Q: The target is an ArsR family transcriptional regulator from Halobacteria.

Target sequence: MSSDQNTGNEDPIQAAEAEWKASTTALERVKQVSEQTTTTEPVSEIATEALVSEPTARKHLNALVEIGTVTKTTESGTTKYSRDDDQLLYQRIRTLASEHSRETLIDEIQDLKQRLDELKTEYDAVSPETVVTDLSTDAVESDWEAVAEWQTVERDLHIAQAAINYERAREIGRATE

Starting minibinder sequence: GREEIEELEEAFEEFLDEQAELVIAVGRKLIAEGSEEGSEQASELLSLFFRAVRKLRRRFPEFVERLQ

The two are predicted to dock like this:
Amino acid sequence: MSSDQNTGNEDPIQAAEAEWKASTTALERVKQVSEQTTTTEPVSEIATEALVSEPTARKHLNALVEIGTVTKTTESGTTKYSRDDDQLLYQRIRTLASEHSRETLIDEIQDLKQRLDELKTEYDAVSPETVVTDLSTDAVESDWEAVAEWQTVERDLHIAQAAINYERAREIGRATE
Amino acid sequence: GREEIEELEEAFEEFLDEQAELVIAVGRKLIAEGSEEGSEQASELLSLFFRAVRKLRRRFPEFVERLQ
């Protein structure tokens, strides 16, 4: 038997962790975890989720705070971090509004809403997190491909809707000058 | 009984293992497409998977207790 193959296959979850670490840097993992951190979390939880040491997580989180994509707070003497929703959304919204016409954004929103409705119906679920926690033993690769697509569609829809509202607000502001 | 609980525990771990293999395969396909978007999708999917694994492991003992 091939010893290298069998050793790797005995713990697929650890193999998945190793694959993620091999395809990313520590900074990339901390950044992605922090962008998914919608409620405040201490460094220890973020470090565990990003597969890095606490000193490494703290170093990168503090750098992300300086850049403005992460917020740092203190609760009962404990330093905690979460994503900065306003700054992250603002940057993406401005970029999308500058790159696309209103008609293009409206068409994209309709397509995204249709795709989102298809996903919700197919999986009888309200979110990709619900799909993952309710997966059956019959799940296949295409189900995981759909989960990945759902995460992207939901984010793009929110950004596109905000881009239209941002553009409308700027038009109203100019008209009243 | 105890034998049934051991079978459930083995099935649960086999399920998690099978899902991990699927997630890796999908992540590799996304990365192989060579775009920055594909790499971000793969990483986001893996992050969601690990969070789900932790939630399922917390809920599994409670599920077994209900069957007893």
């Amino acid at each position: 038997m091939s010893s290298d193959q069998n050793t790797g296959n005995e713990d697929p979850i650890q193999a998945a962790e190793a694959e993620w670490k091999a395809s990313t840097t520590a900074l990339e993992r901390v950044k992605q975890v922090s962008e998914q951190t919608t409620t405040t979390e201490p460094v220890s939880e973020i470090a565990t989720e990003a597969l890095v040491s606490e000193p490494t997580a703290r170093k990168h989180l503090n750098a992300l705070v300086e850049i403005g994509t992460v917020t740092k707070t203190t609760e009962s003497g404990t330093t905690k971090y979460s994503r900065d929703d306003d700054q992250l959304l603002y940057q993406r919204i401005r970029t999308l509004a500058s790159e696309h016409s209103r008609e293009t954004l409206i068409d994209e929103i309709q397509d995204l809403k249709q795709r989102l409705d298809e996903l919700k119906t197919e999986y009888d679920a309200v979110s990709p997190e619900t799909v993952v926690t309710d997966l059956s033993t019959d799940a296949v690769e295409s189900d995981w491909e759909a989960v990945a697509e759902w995460q992207t569609v939901e984010r793009d829809l929110h950004i596109a809707q905000a881009a239209i509202n941002y553009e409308r607000a700027r038009e109203i502001g100019r008209a009243t000058e | 009984g105890r034998e049934e609980i051991e079978e459930l525990e083995e099935a649960f771990e086999e399920f998690l293992d099978e899902q991990a293999e699927l997630v890796i395969a999908v992540g590799r396909k996304l990365i192989a497409e060579g775009s920055e978007e594909g790499s971000e999708q793969a990483s986001e999917l893996l992050s969601l998977f690990f969070r789900a694994v932790r939630k399922l492991r917390r809920r599994f003992p409670e599920f077994v207790e209900r069957l007893q």

A: All structures and changes in binding discussed here are computed predictions, not laboratory measurements.

Q: The first trial is L45Y. What does it do?

A: The binder's Leu45, in helix 2, rests against the target's Trp144, Val147 and Ala148. With tyrosine there, predicted binding is greatly reduced, so the starting design remains the current lead. The variant cannot be placed reliably on the target, but a plausible reason is that this hydrophobic patch cannot take a larger ring with a polar tip.

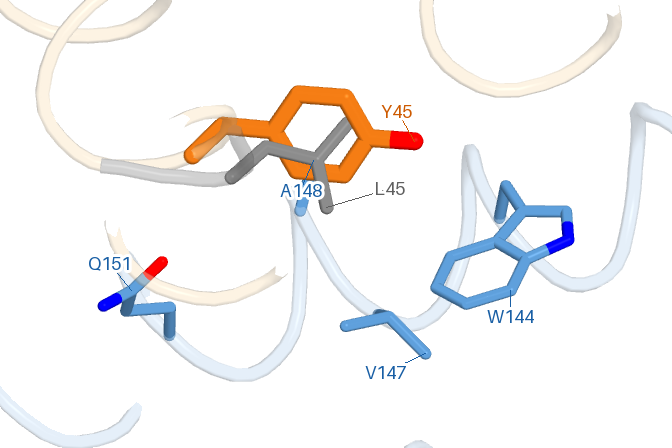
L45Y beside the target's Trp144, Val147 and Ala148, with the old side chain in gray, the new one in orange and target residues in blue. These views use one predicted model apiece and draw its polar contacts as dashes; the description keeps to bonds found in a majority of the models.

Q: What about K29M?

A: Lys29, in the binder's helix 1, forms salt bridges with the target's Glu141 and Glu145. Methionine sharply reduces predicted binding, and no dependable complex emerges. It is similar in length but uncharged, which suggests that the positive charge is what matters here.

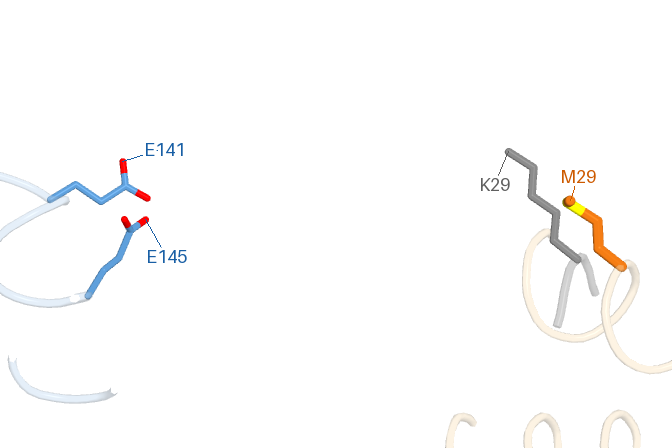
K29M with the target's Glu141 and Glu145.

Q: How does Q19A fare?

A: The binder's Gln19, also in helix 1, hydrogen bonds to the target's Trp144. Predicted binding is much reduced, and the binder's placement becomes uncertain. Alanine removes both the amide and most of the side chain, and either loss could be responsible.

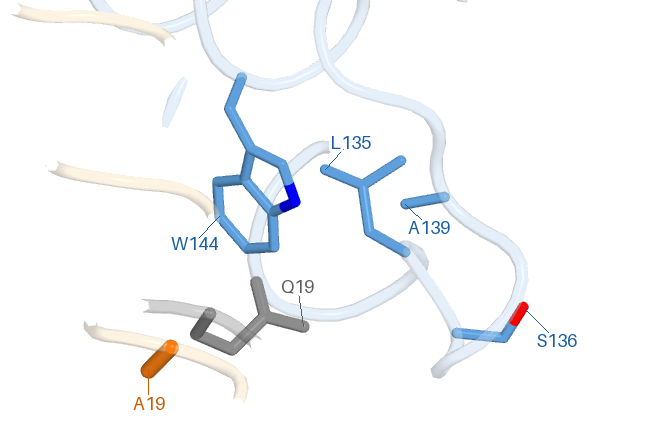
Q19A near the target's Leu135, Ser136, Ala139 and Trp144.

Q: And Q19V, at the same position?

A: This replaces the same hydrogen bond partner of the target's Trp144, and again predicted binding is greatly reduced. There is no trustworthy arrangement to inspect, but a little more nonpolar bulk than alanine apparently cannot stand in for glutamine.

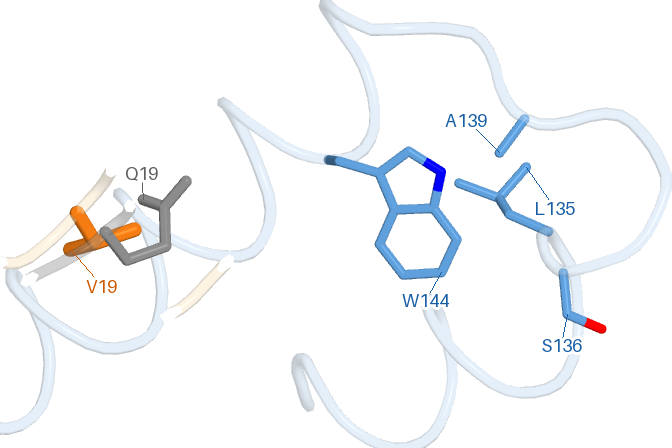
Q19V near the target's Leu135, Ser136, Ala139 and Trp144.

Q: What happens when E21I and S43P come together?

A: The binder's Glu21, in helix 1, touches the target's Pro12, while Ser43, in helix 2, hydrogen bonds to the target's Trp20 and Gln32. The pair brings a large reduction in predicted binding and leaves the docking unresolved. Proline lacks serine's hydroxyl and tends to disrupt helices, making it the likelier cause, though neither substitution is tested alone.

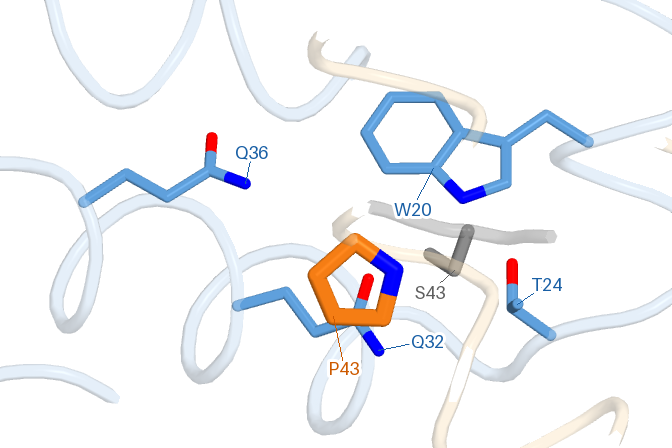
S43P laid onto the current lead's pose, with the target's Trp20, Thr24, Gln32 and Gln36.

Q: Back at binder position 19, what does Q19L give?

A: Gln19, with its hydrogen bond to the target's Trp144, gives way to a nonpolar residue of comparable size. Predicted binding is strongly reduced, with no reliable placement. Since alanine, valine and leucine all fare poorly, the amide probably matters more than simply filling the space.

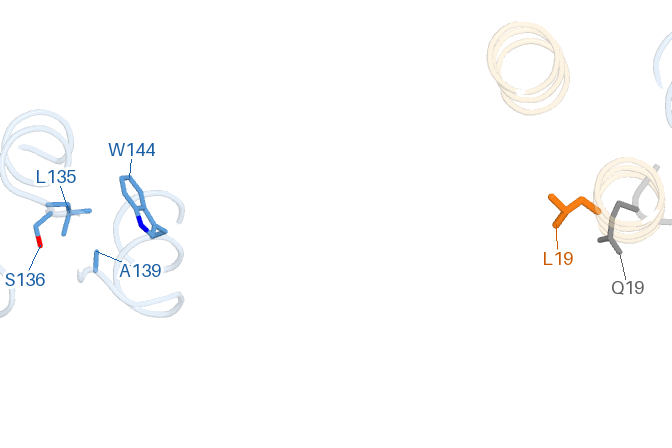
Q19L near the target's Leu135, Ser136, Ala139 and Trp144.

Q: What is the effect of V26H?

A: Val26, in the binder's helix 1, lies against the target's Glu141, Trp144 and Glu145. Predicted binding is reduced, so the starting design is still the current lead. Histidine touches both glutamates and hydrogen bonds to Glu141, but loses Trp144. The binder's Ile24, Ala25 and Arg28 also lose contacts, although its Glu40 gains a salt bridge to the target's Arg92. The larger ring may keep helix 1 from sitting snugly.

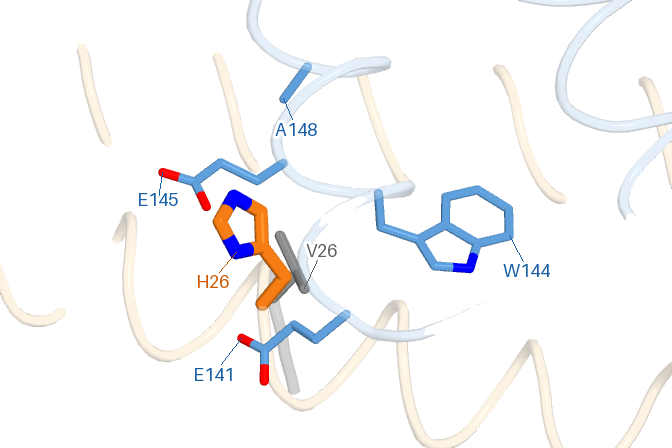
V26H with the target's Glu141, Trp144, Glu145 and Ala148.

Q: How about L46F?

A: The binder's Leu46, in helix 2, leans on the target's Trp20. Phenylalanine improves predicted binding, and this variant becomes the current lead. The ring keeps Trp20 and also reaches the target's Glu19, while the binder's Leu16 loses touch with the target's Ile13. A broader aromatic surface probably covers this target helix more fully.

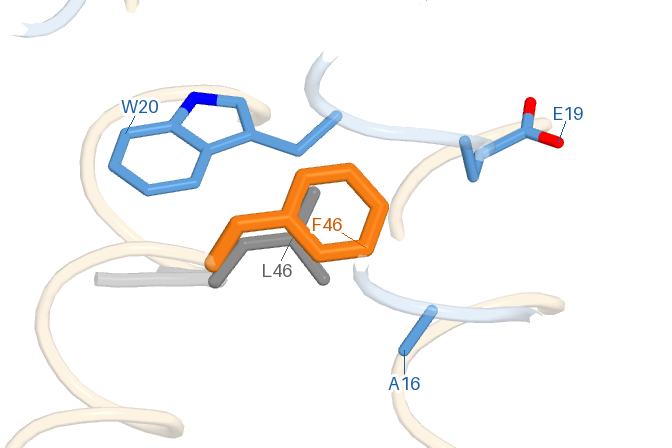
L46F with the target's Ala16, Glu19 and Trp20.

Q: What follows from A25M with F46D?

A: The binder's Ala25, in helix 1, touches the target's Glu141, and its new Phe46 covers the target's Glu19 and Trp20. Predicted binding is heavily reduced, and no convincing complex forms. Aspartate would strip away the aromatic contact and put a negative charge near Glu19, a likely penalty, though methionine may contribute too.

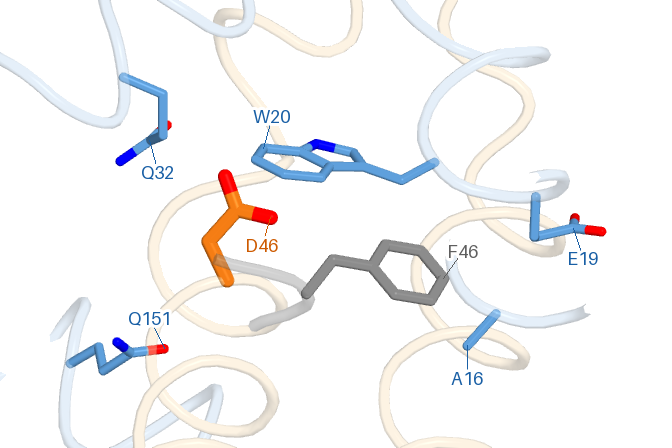
F46D laid onto the current lead's pose, with target residues including Ala16, Glu19 and Trp20.

Q: And the neighbouring substitutions F49I and F50L?

A: Both are in the binder's helix 2. Phe49 contacts the target's Ile13 and Trp144, and Phe50 the target's Ala16, Glu17 and Trp20. Together they greatly reduce predicted binding. Ile49 loses Ile13 and Leu50 loses Ala16, although the binder's Val53 picks up Ile13 and its Glu40 pairs with the target's Arg155. The smaller side chains may leave the interface underfilled, but their effects cannot be separated.

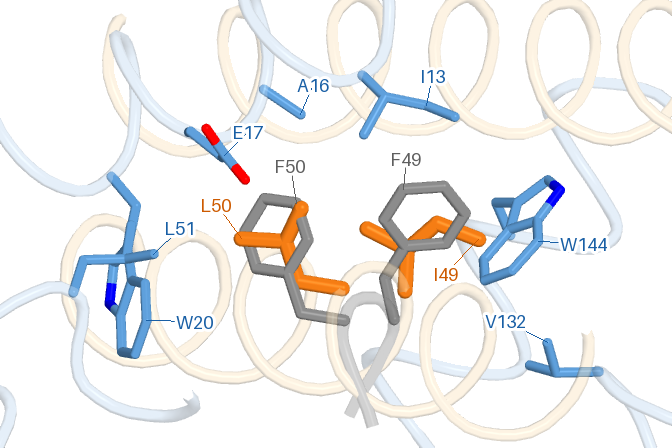
F49I and F50L among the target's Ile13, Ala16, Glu17, Trp20 and Trp144.

Q: What does E44M do alongside F50S?

A: The binder's Glu44, in helix 2, makes a salt bridge to the target's Arg155, and Phe50 again starts against the target's Ala16, Glu17 and Trp20. Predicted binding is essentially unchanged, and the pair is not kept. Met44 meets the target's Gln151, including through a backbone hydrogen bond, while Ser50 only grazes the target. The binder's Ile24, Glu40 and Val53 gain contacts with the target's Glu19, Arg155 and Ile13, respectively. Either these gains offset the losses, or Phe50 matters less than its size suggests.

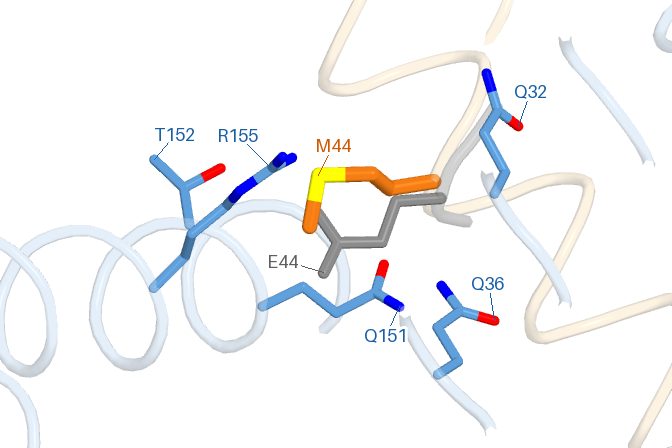
E44M with the target's Gln151, Thr152 and Arg155.

Q: What about S43N with F50M?

A: In the current lead, Ser43 hydrogen bonds to the target's Trp20, part of the patch that Phe50 touches. This trial also leaves predicted binding about the same and is not carried forward. Asn43 keeps that bond, adds one to the backbone of the target's Glu28, and touches its Thr24 and Gln32. Met50 retains phenylalanine's partners. Both substitutions seem to preserve the roles of the old residues.

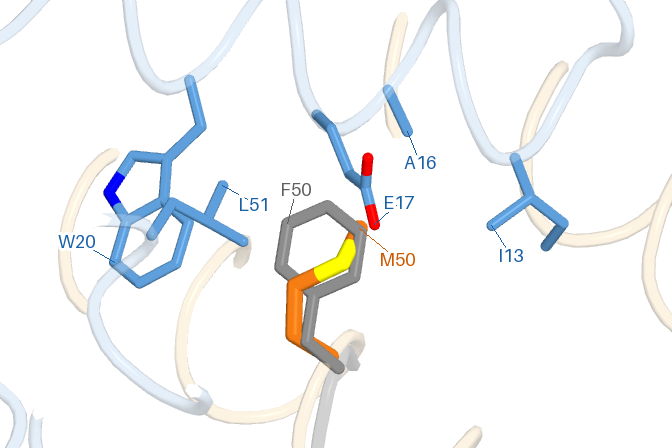
F50M with the target's Ala16, Glu17 and Trp20.

Q: How do Q19D and R54K fare together?

A: The binder's Gln19 hydrogen bonds to the target's Trp144, and Arg54, in helix 2, touches the target's Glu49. The result is a large reduction in predicted binding. Lys54 forms salt bridges with the target's Glu45 and Glu49, but Asp19 touches Trp144 without the hydrogen bond. That loss fits the other trials at position 19, although this pair does not isolate it.

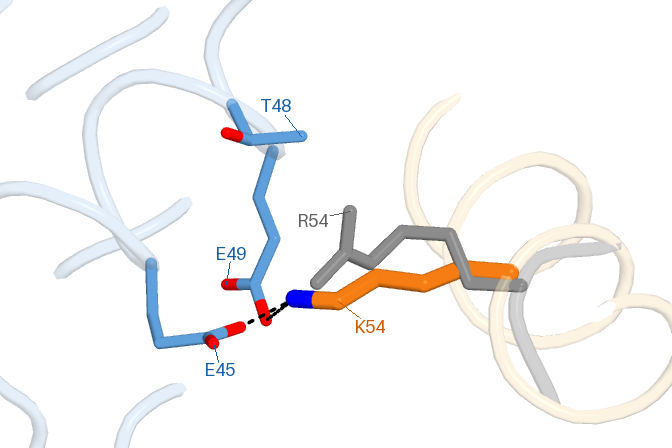
R54K with the target's Glu45, Thr48 and Glu49.

Q: What does L48F change?

A: Leu48, in the binder's helix 2, nestles among the target's Pro128, Glu129, Val132 and Gln151. Predicted binding is roughly unchanged, so leucine stays. Phenylalanine extends to the target's Trp144 and Val147, but nearby contacts shift: the binder's Ala52 loses the target's Val132, and its Arg51 trades a hydrogen bond to the target's Gln36 for a salt bridge to Glu49. Gains and losses may cancel.

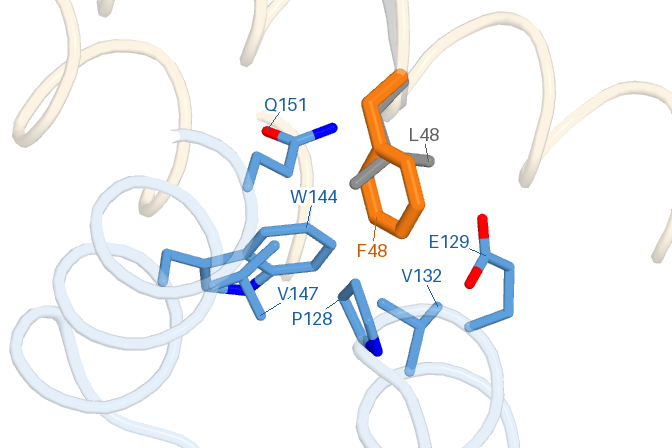
L48F among the target's Pro128, Glu129, Val132, Trp144, Val147 and Gln151.

Q: And D17L?

A: The binder's Asp17, in helix 1, touches the target's Pro12 and sits near the like charge of the target's Asp11. Leucine reduces predicted binding severely, leaving the binder without a well-defined position. Removing a repulsion might be expected to help, so the contacts do not explain this result.

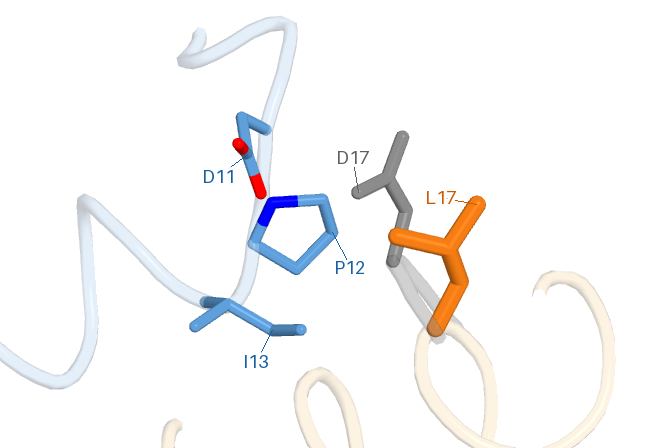
D17L with the target's Asp11, Pro12 and Ile13.

Q: What comes of G27A with K55I?

A: The binder's Gly27, in helix 1, has no consistent contact with the target, while Lys55, in helix 2, forms a salt bridge with the target's Glu129. Predicted binding is improved, and both substitutions join L46F in the current lead. Ile55 lies against the target's Glu129 and Thr133, and the binder's Leu16 and Phe46 gain the target's Ile13 and Ala16, respectively. Ala27 still makes no lasting contact. Alanine may steady its helix and isoleucine may add useful nonpolar surface, but neither can be credited alone.

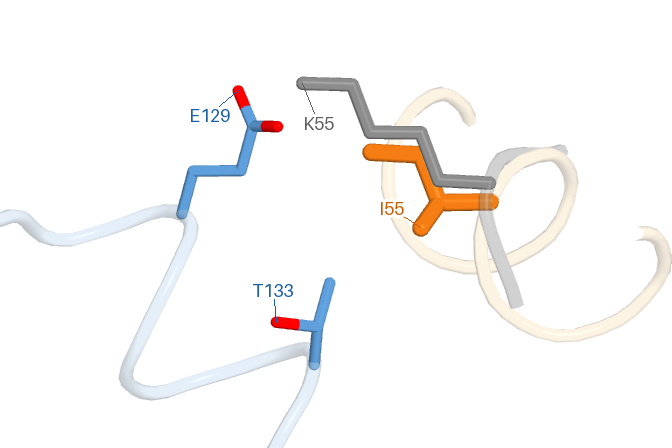
K55I with the target's Glu129 and Thr133.

Q: How does E18T turn out?

A: Glu18, in the binder's helix 1, has no regular partner on the target. Predicted binding stays about level, and the substitution is not kept. Threonine finds no partner either, which probably explains the lack of effect.

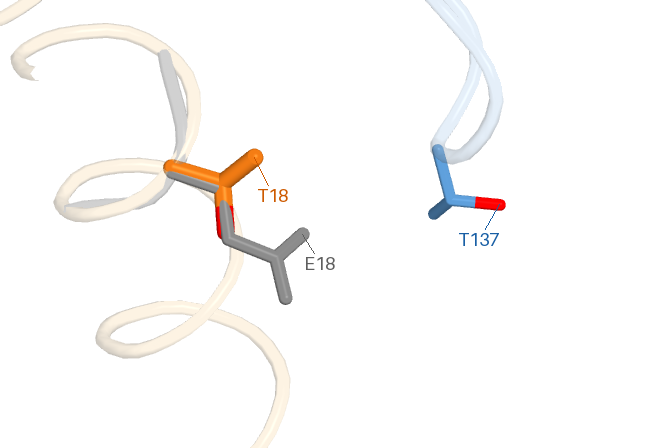
E18T with the target's Thr137.

Q: What does S47I do?

A: The binder's Ser47, in helix 2, touches the target's Trp20 and hydrogen bonds to its Gln36. With isoleucine, predicted binding is improved, making this variant the current lead. Ile47 gives up the hydrogen bond but fits against the target's Trp20, Gln32, Val33 and Gln36. Among other shifts, the binder's Arg51 gains a hydrogen bond to the backbone of Gln36 and loses a salt bridge to the target's Glu129. Filling this partly hydrophobic space appears to be worth more than serine's polar contact.

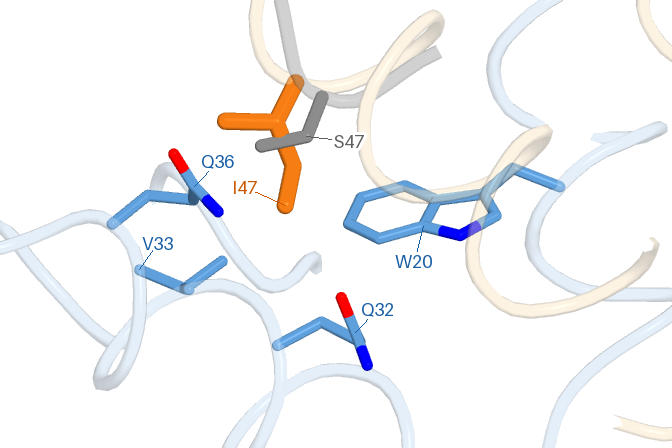
S47I with the target's Trp20, Gln32, Val33 and Gln36.

Q: Which design ranks highest overall?

A: The one carrying G27A, L46F, S47I and K55I. Its predicted binding is greatly improved over the start, and its interface is modelled with confidence.

Its sequence: GREEIEELEEAFEEFLDEQAELVIAVARKLIAEGSEEGSEQASELFILFFRAVRILRRRFPEFVERLQ

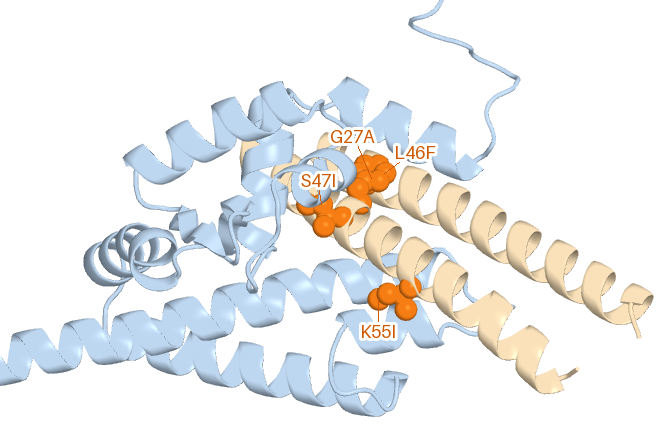
The whole final complex, with the target in pale blue, the binder in pale orange and the side chains that differ from the start as orange spheres.

Q: So what does this target want from a binder?

A: The predictions favor two helices that cover the target's Trp20 and Trp144 with well-fitted hydrophobic side chains. Near Trp20 they reward added bulk: an aromatic ring at binder position 46 and a branched nonpolar residue at 47. Near Trp144 they prefer the binder's Leu45 and Val26 to larger, more polar rings, while position 48 accepts leucine or phenylalanine. Ala27 and Ile55 are favored as a pair.

They also favor keeping certain polar residues on the binder: Gln19 for its hydrogen bond to the target's Trp144, Lys29 for its charge opposite the target's Glu141 and Glu145, and Asp17 for reasons that remain unclear. Nonpolar replacements at these positions are best avoided. On the weaker evidence of paired substitutions, so are proline at 43, a negative charge at 46 and shrinking Phe49 and Phe50 together, although position 50 tolerates change in other combinations.